# Tuning a minibinder against a HIT domain protein

The surface this binder covers, on a HIT domain-containing protein from Gammaproteobacteria, is mostly one helix. It is acidic at one end, carries arginines near the other, and has a small hydrophobic patch in between, with polar loops alongside. The binder is an 86-residue minibinder. All structures and binding outcomes here are computer predictions, not measurements.

Target sequence: MTFTLHPRLAADSHWVGELSLCQVRLINDQRFPWLLLIPQRAHMTELHQLDSDDYIQLFTEIRQLAAPFQQLTQADKLNIATLGNMVPQLHLHLVARHPQDAAWPGPVWGHGQAEPYSDEDLTAQINLIRRQLPGLS

Starting binder: RPPLGAVLELRQNPRLRELERERGAVAAFLPRRDGNVEIHVFDNDDDADPDDDDNVVEVTVPLSELTEDAVMSAVRELERRRARRR

At the start, the binder lays its strands against that helix. Its A28, L30 and H40 cover the target's A124, L128 and L72, while its V26 rests on the target's E120 and T123. Binder R17 and R21 form salt bridges with target D121 and E120. At the other end, binder F42, P50, D51, D53, V56 and E58 gather around target N127, R130 and R131.

Each design makes one or more swaps in the binder and is compared with the reference, meaning the best design so far.

1. Is the P31N design predicted to bind more strongly or more weakly than the reference? Far more weakly. Binder P31, in the first strand, only grazes the target's Q74, yet with asparagine the binder can no longer be placed reliably. Contacts do not explain this, though proline's rigid backbone may help shape the strand. The starting design remains the reference.

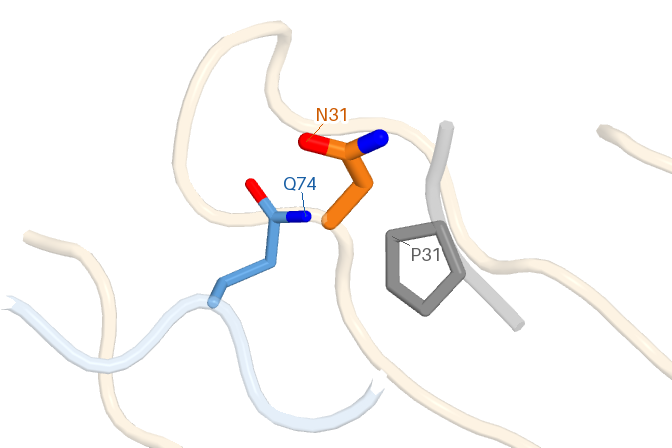
P31N near target Q74, with the old side chain in gray, the new one in orange and the target residue in blue. Dashes in these pictures mark polar contacts in a single prediction; the text counts only contacts that most of the models share.

2. Suppose D51H is introduced: is binding predicted to drop? No, it is predicted to rise. The aspartate in this binder loop forms a salt bridge with the target's R130. Histidine instead lies against that arginine and hydrogen-bonds to the target backbone at R130 and L136. Close packing may be worth more here than an exposed charge pair. D51H joins the reference.

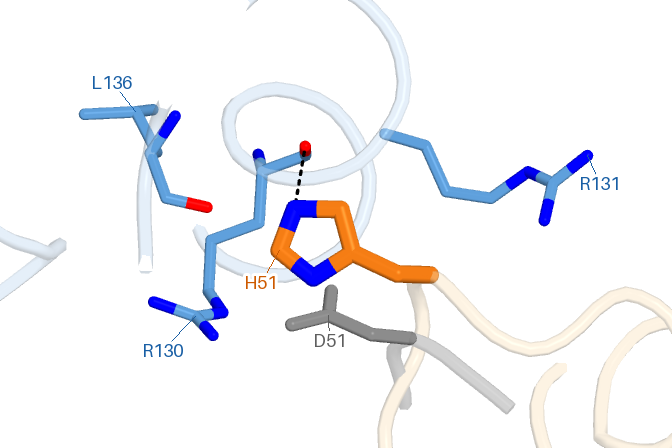
D51H with target R130, R131 and L136.

3. True or false: F42P/D53L costs the binder some predicted binding. True, and the loss is large. In the reference, second-strand F42 presses against the target's N127, L128 and R131, while loop residue D53 pairs with that same arginine. The new design has no dependable bound structure. Proline may disrupt the strand, and leucine cannot form a salt bridge, so either swap could be responsible. Neither is kept.

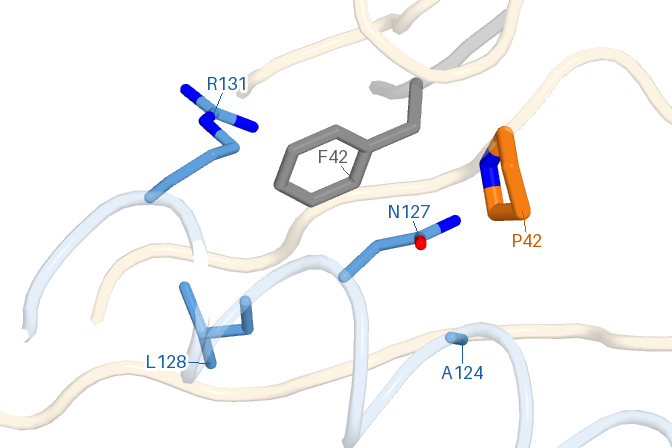
F42P with target A124, N127, L128 and R131.

4. What does V26K do to the modelled strength of the complex? It weakens it greatly. Valine, in the binder's first strand, sits against the target's T123 and A124, and with lysine no convincing complex emerges. A positive charge looks attractive near the target's acidic residues, but this spot probably suits a compact, nonpolar side chain. Valine stays.

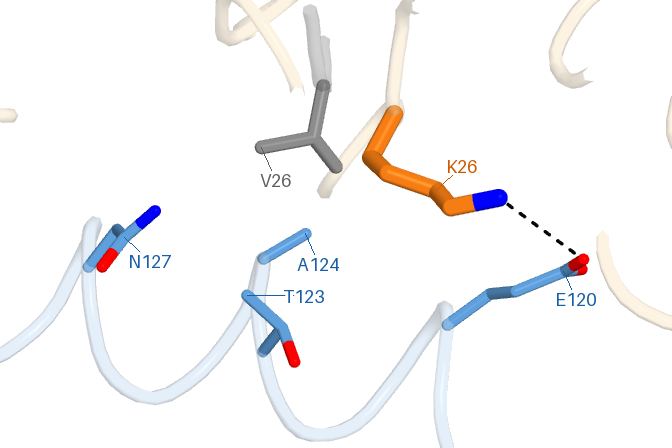
V26K with target E120, T123, A124 and N127.

5. With N44H, is the binder expected to become less sticky toward the target? Yes, less sticky. Both asparagine and histidine merely brush the target's T123 from this loop position, so the local contacts offer no explanation. Elsewhere, binder R33 gains a hydrogen bond to target Q74, but binder H51 loses its bond to target L136 and binder L30 leaves target Q132. The swap is discarded.

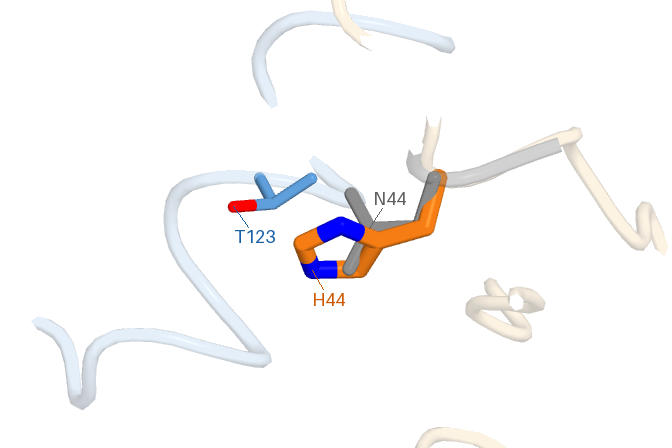
N44H beside target T123.

6. Would P50E/H51Q hurt the binder's grip? Yes, it is predicted to weaken binding. Glutamate preserves the loop proline's contacts with the target's N127, R130 and R131, and even adds a salt bridge to R130. Glutamine keeps histidine's bond to the R130 backbone, but loses the packing there and the bond to target L136. Those losses, or a floppier loop, may outweigh the new charge pair. The reference is unchanged.

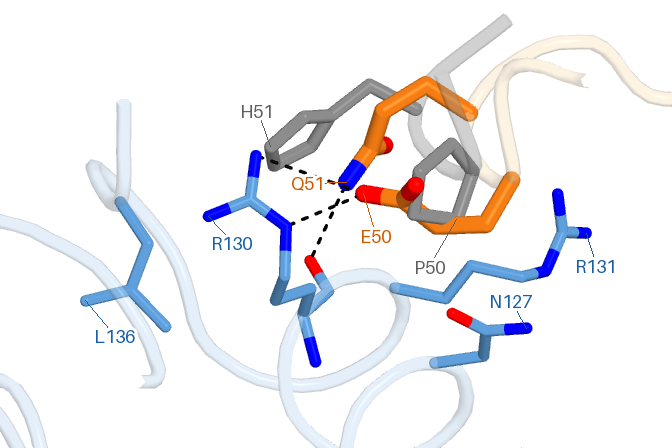
P50E/H51Q with target N127, R130, R131 and L136.

7. Is the P2Q design a stronger or weaker binder than the reference? Weaker, by prediction. Proline, in the binder's opening loop, touches the target's Q100, whereas glutamine finds no lasting partner. Binder H51 also loses its bond to target L136, although binder R17 and V26 pick up contacts with target E120. These distant changes suggest a small shift of the whole binder. Proline is retained.

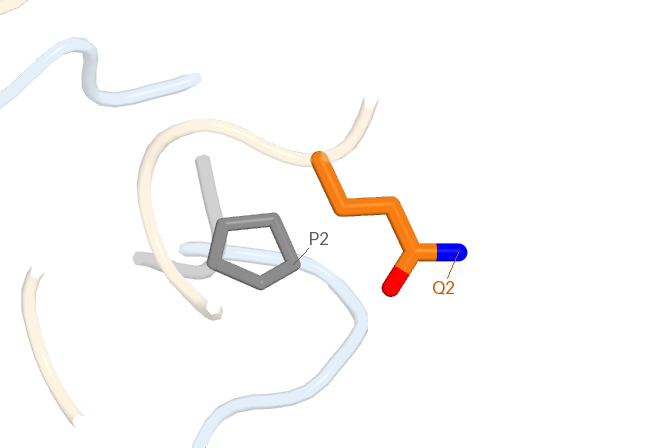
P2Q, with the old binder laid onto the new pose and no target residue close enough to draw.

8. Assume H51T is made: is binding predicted to fall? No, it is predicted to improve. Threonine still rests against the target's R130, but gives up histidine's hydrogen bonds to the target backbone at R130 and L136. Those bonds therefore seem dispensable, and an uncharged side chain that fits against the arginine may be what suits this loop. H51T is carried forward.

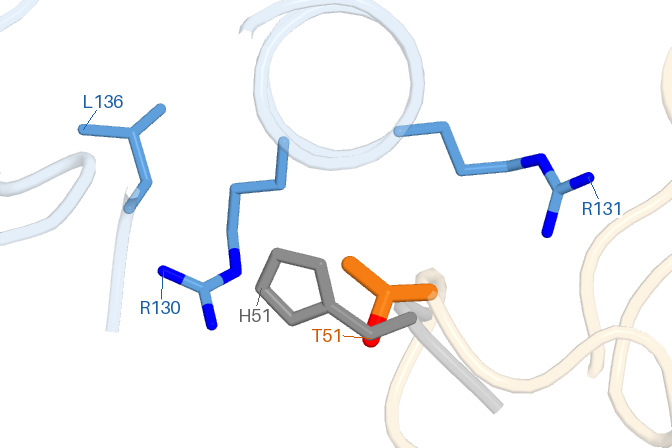
H51T with target R130, R131 and L136.

9. True or false: R11K/V26H gives up some computed binding. True, binding is lost. In the first helix, lysine makes a salt bridge with the target's D121, which arginine hardly reaches. In the first strand, histidine extends valine's contact with target E120 to T123 and A124 and bonds to the E120 backbone. However, binder R17 loses its own bridge to target D121, so the new contacts may displace useful ones. Both swaps are dropped.

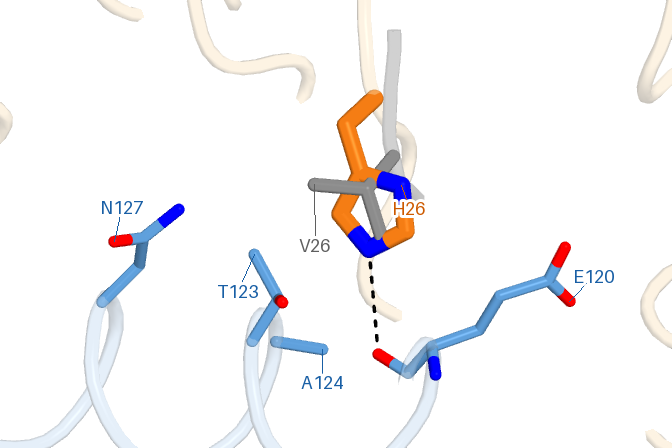
V26H with target E120, T123, A124 and N127.

10. What does V26D/L30Y do to the strength of the complex? It is predicted to weaken it severely. In the reference, these first-strand residues meet the target's E120 and its L72/L128 pair, respectively. After the swaps, the binder's position becomes uncertain. Aspartate may be repelled by the glutamate, and tyrosine may be too bulky for the leucine patch, but their effects cannot be separated. The reference stands.

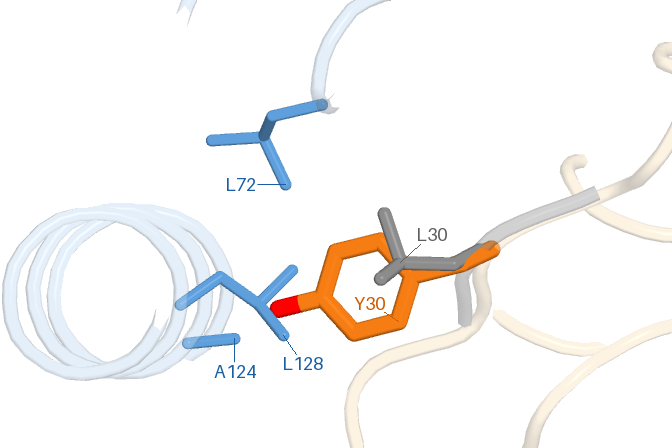
L30Y laid onto the earlier design's pose, with target L72, A124 and L128.

11. Does V26I/P50G make the binder less sticky? Yes, much less sticky in the prediction. Isoleucine shifts the strand's contact from the target's E120 to T123 and A124. Glycine only skims target N127 and R131, where proline lies against N127 and R130 and bonds through its backbone to R131. Binder T51 takes over that bond, but the loop plausibly misses proline's ring and stiffness. Neither swap goes forward.

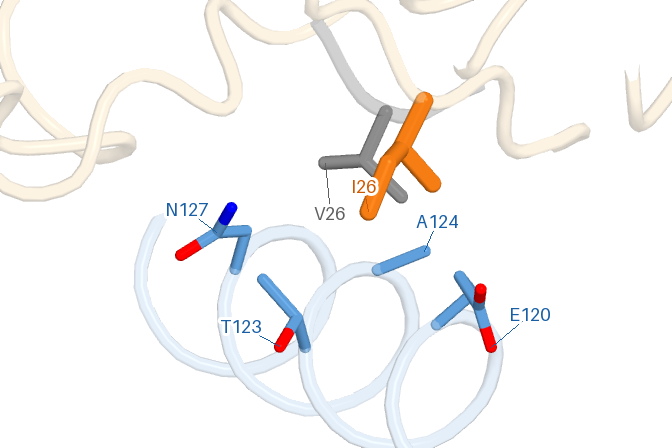
V26I with target E120, T123, A124 and N127.

12. Would P50L/D53Y loosen the binder's hold? Yes, predicted binding falls sharply. The swaps remove both the loop proline that sits on the target's N127 and R130 and the aspartate that pairs with its R131. No trustworthy arrangement of the two proteins remains. Added bulk, lost charge and a changed loop shape could all contribute. The design is set aside.

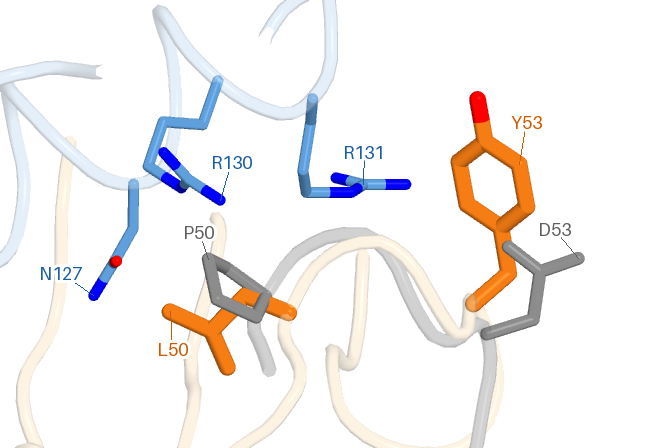
P50L/D53Y with target N127, R130 and R131.

13. Is the R33T design predicted to be stronger or weaker than the reference? Neither, it is about on par. The loop arginine hydrogen-bonds to the backbone of the target's Q74, which the shorter threonine scarcely reaches. Binder L30 meanwhile trades contact with target L128 for Q132. The lost bond apparently contributes little in this setting. With no gain, arginine stays.

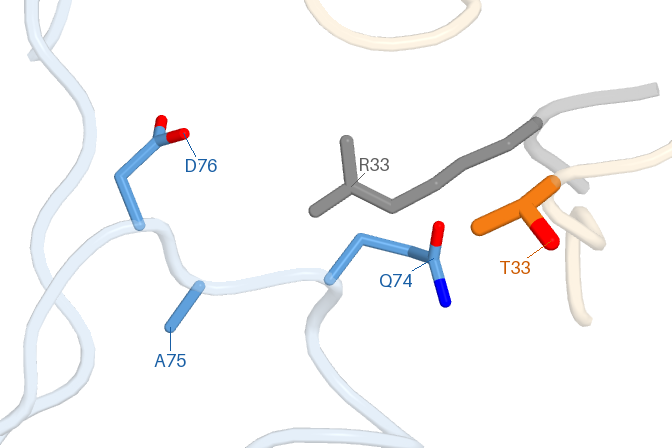
R33T with target Q74, A75 and D76.

14. If R21Y/P50S is introduced, is binding predicted to drop? Yes, by a wide margin. R21, in the binder's second helix, forms a salt bridge with the target's E120, while tyrosine makes no consistent contact. Serine retains the loop's contact with target N127 and its backbone bond to R131, but loses the packing on R130. Disturbing both ends of the site may explain the size of the drop. Both swaps are rejected.

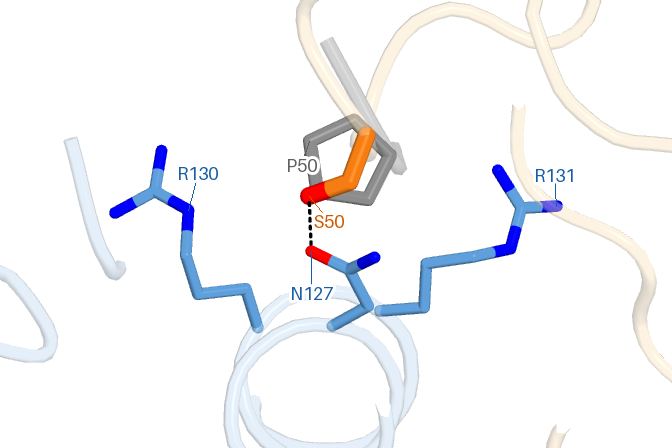
P50S with target N127, R130 and R131.

15. True or false: L4R/E20L costs the binder some binding. False, it is predicted to gain. Leucine in the first helix has no stable target contact, but arginine reaches the target backbone at T73 and Q74 with hydrogen bonds and lies against H98. Binder R11 and R17 also gain bonds to target Q30 and S118. Position 20, in the second helix, has no lasting target partner either way. Arginine's reach is a tempting explanation, but neither swap is tested alone. Both enter the reference.

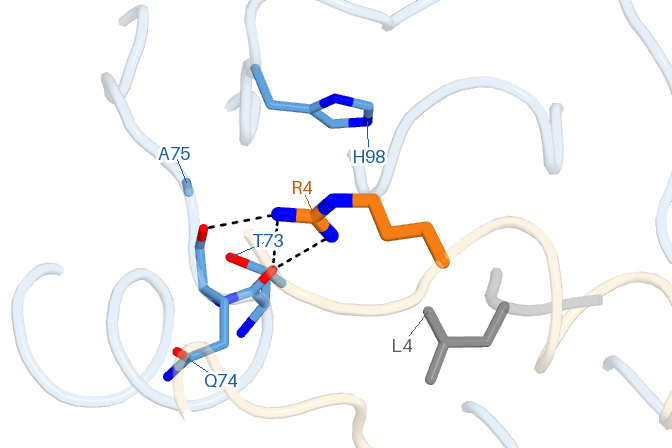
L4R with target T73, Q74, A75 and H98.

16. What does R11G/P50D do to the computed strength of the complex? It weakens it greatly. Binder R11 now reaches from the first helix to hydrogen-bond with the target's Q30 and form a salt bridge with D121. Binder P50, in its loop, engages target N127 and R131. Neither replacement holds a steady contact, so the binder appears to lose two separate footholds. The reference is kept.

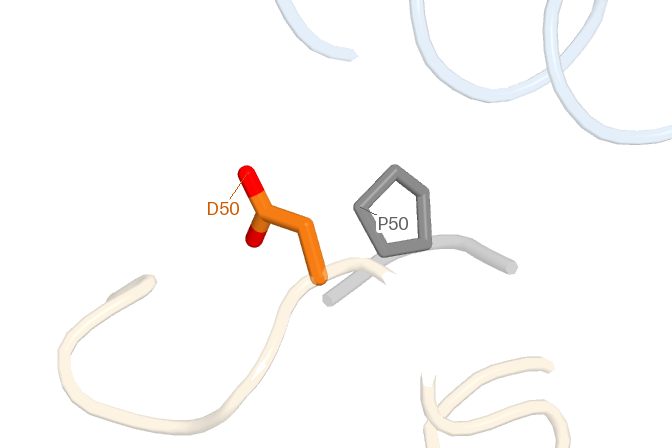
P50D, with the old binder laid onto the new pose and no target residue near enough to show.

17. With R4K/A27G, does the binder become less sticky? No, it is predicted to be about equally sticky. Lysine loses arginine's contacts with the target's T73, Q74 and H98, while first-strand position 27 just grazes target A124 as either residue. Binder R32 gains contacts with target L72 and Q74, which may compensate. The specific bonds from binder R4 thus seem replaceable. The reference does not change.

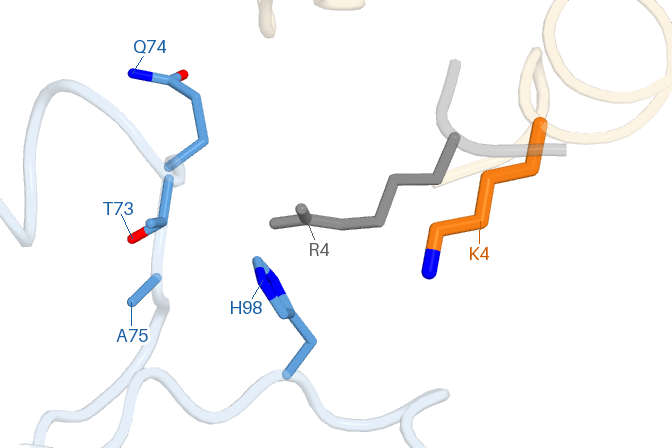
R4K with target T73, Q74, A75 and H98.

18. Would P50G/E77R hurt the binder's grip? Yes, binding is expected to weaken. Glycine again leaves only faint contact with the target's N127 and R131, and binder T51 picks up the backbone bond to R131. Position 77, in the third helix, makes no steady contact as either residue. That points toward the missing proline, although the charge reversal could act indirectly. Neither swap is adopted.

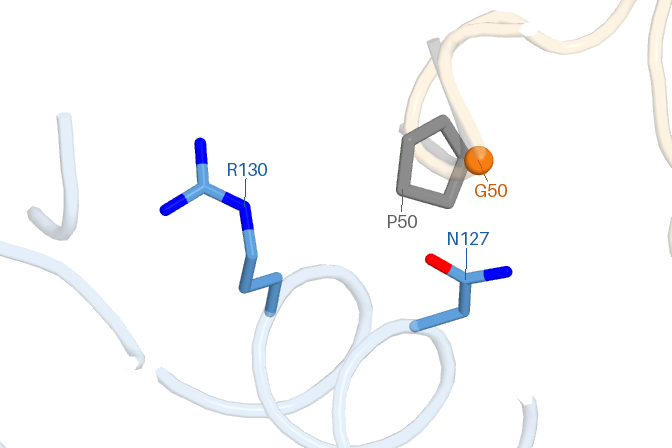
P50G with target N127 and R130.

19. Is the R21H design a stronger or weaker binder than the reference? It is predicted to be weaker. Arginine in the second helix forms a salt bridge with the target's E120, but histidine, shorter and mostly uncharged, hardly touches it. Binder R11 also loses its packing against target D121. This single swap suggests that reach and positive charge matter here. Arginine stays.

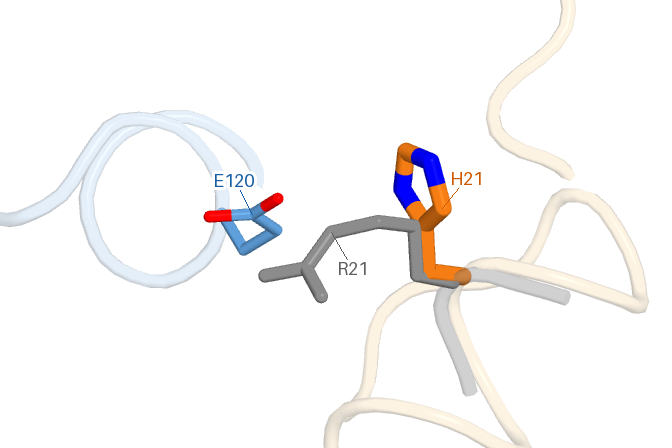
R21H beside target E120.

The best design overall is design 15, which carries L4R/E20L/D51T relative to the start. It is predicted to bind far better than the starting binder, and its interface is modelled with confidence.

Final binder: RPPRGAVLELRQNPRLRELLRERGAVAAFLPRRDGNVEIHVFDNDDDADPTDDDNVVEVTVPLSELTEDAVMSAVRELERRRARRR

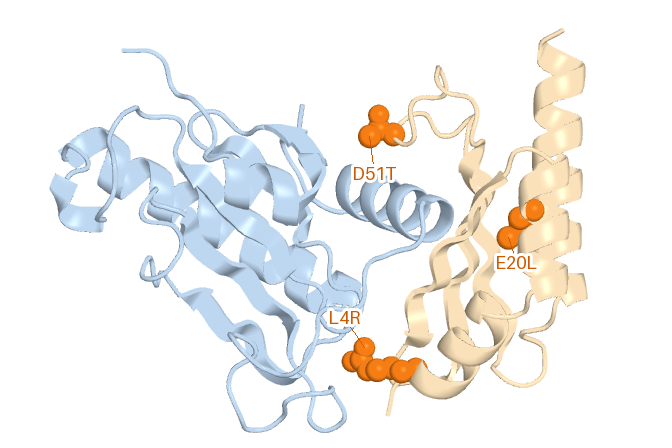
The final complex, with the target in pale blue, the binder in pale orange and the side chains that differ from the start as orange spheres.

The predictions favor a binder that complements the target helix from end to end. At the acidic end, that means long, positive side chains: binder R11 and R17 for target D121, and binder R21 for target E120. Across the middle, the favored design places nonpolar V26, A28 and L30, with H40, over the target's T123, A124, L128 and L72. At the basic end, binder F42, P50 and V56 provide packing around target N127 and R131, while binder D53 and E58 pair with that arginine's charge. Several of these roles rest on modelled contacts alone, since binder positions 17, 28, 40, 56 and 58 are never varied.

At binder position 51, the predictions prefer small, neutral threonine to histidine, and histidine to aspartate, despite the target arginine nearby. They also favor R4 together with L20. Around the target's Q74 loop there seems to be some freedom, since particular contacts from binder R4 or R33 can go with little predicted cost.

The predictions argue against replacing binder P2, P31 or P50, although the evidence for P50 comes entirely from paired swaps. They also disfavor charged or larger side chains at binder position 26, histidine at 44, and designs that give up the salt bridges from 21 or 53. Above all, they favor keeping a close fit and the binder's backbone shape over adding a charge just because its opposite lies nearby.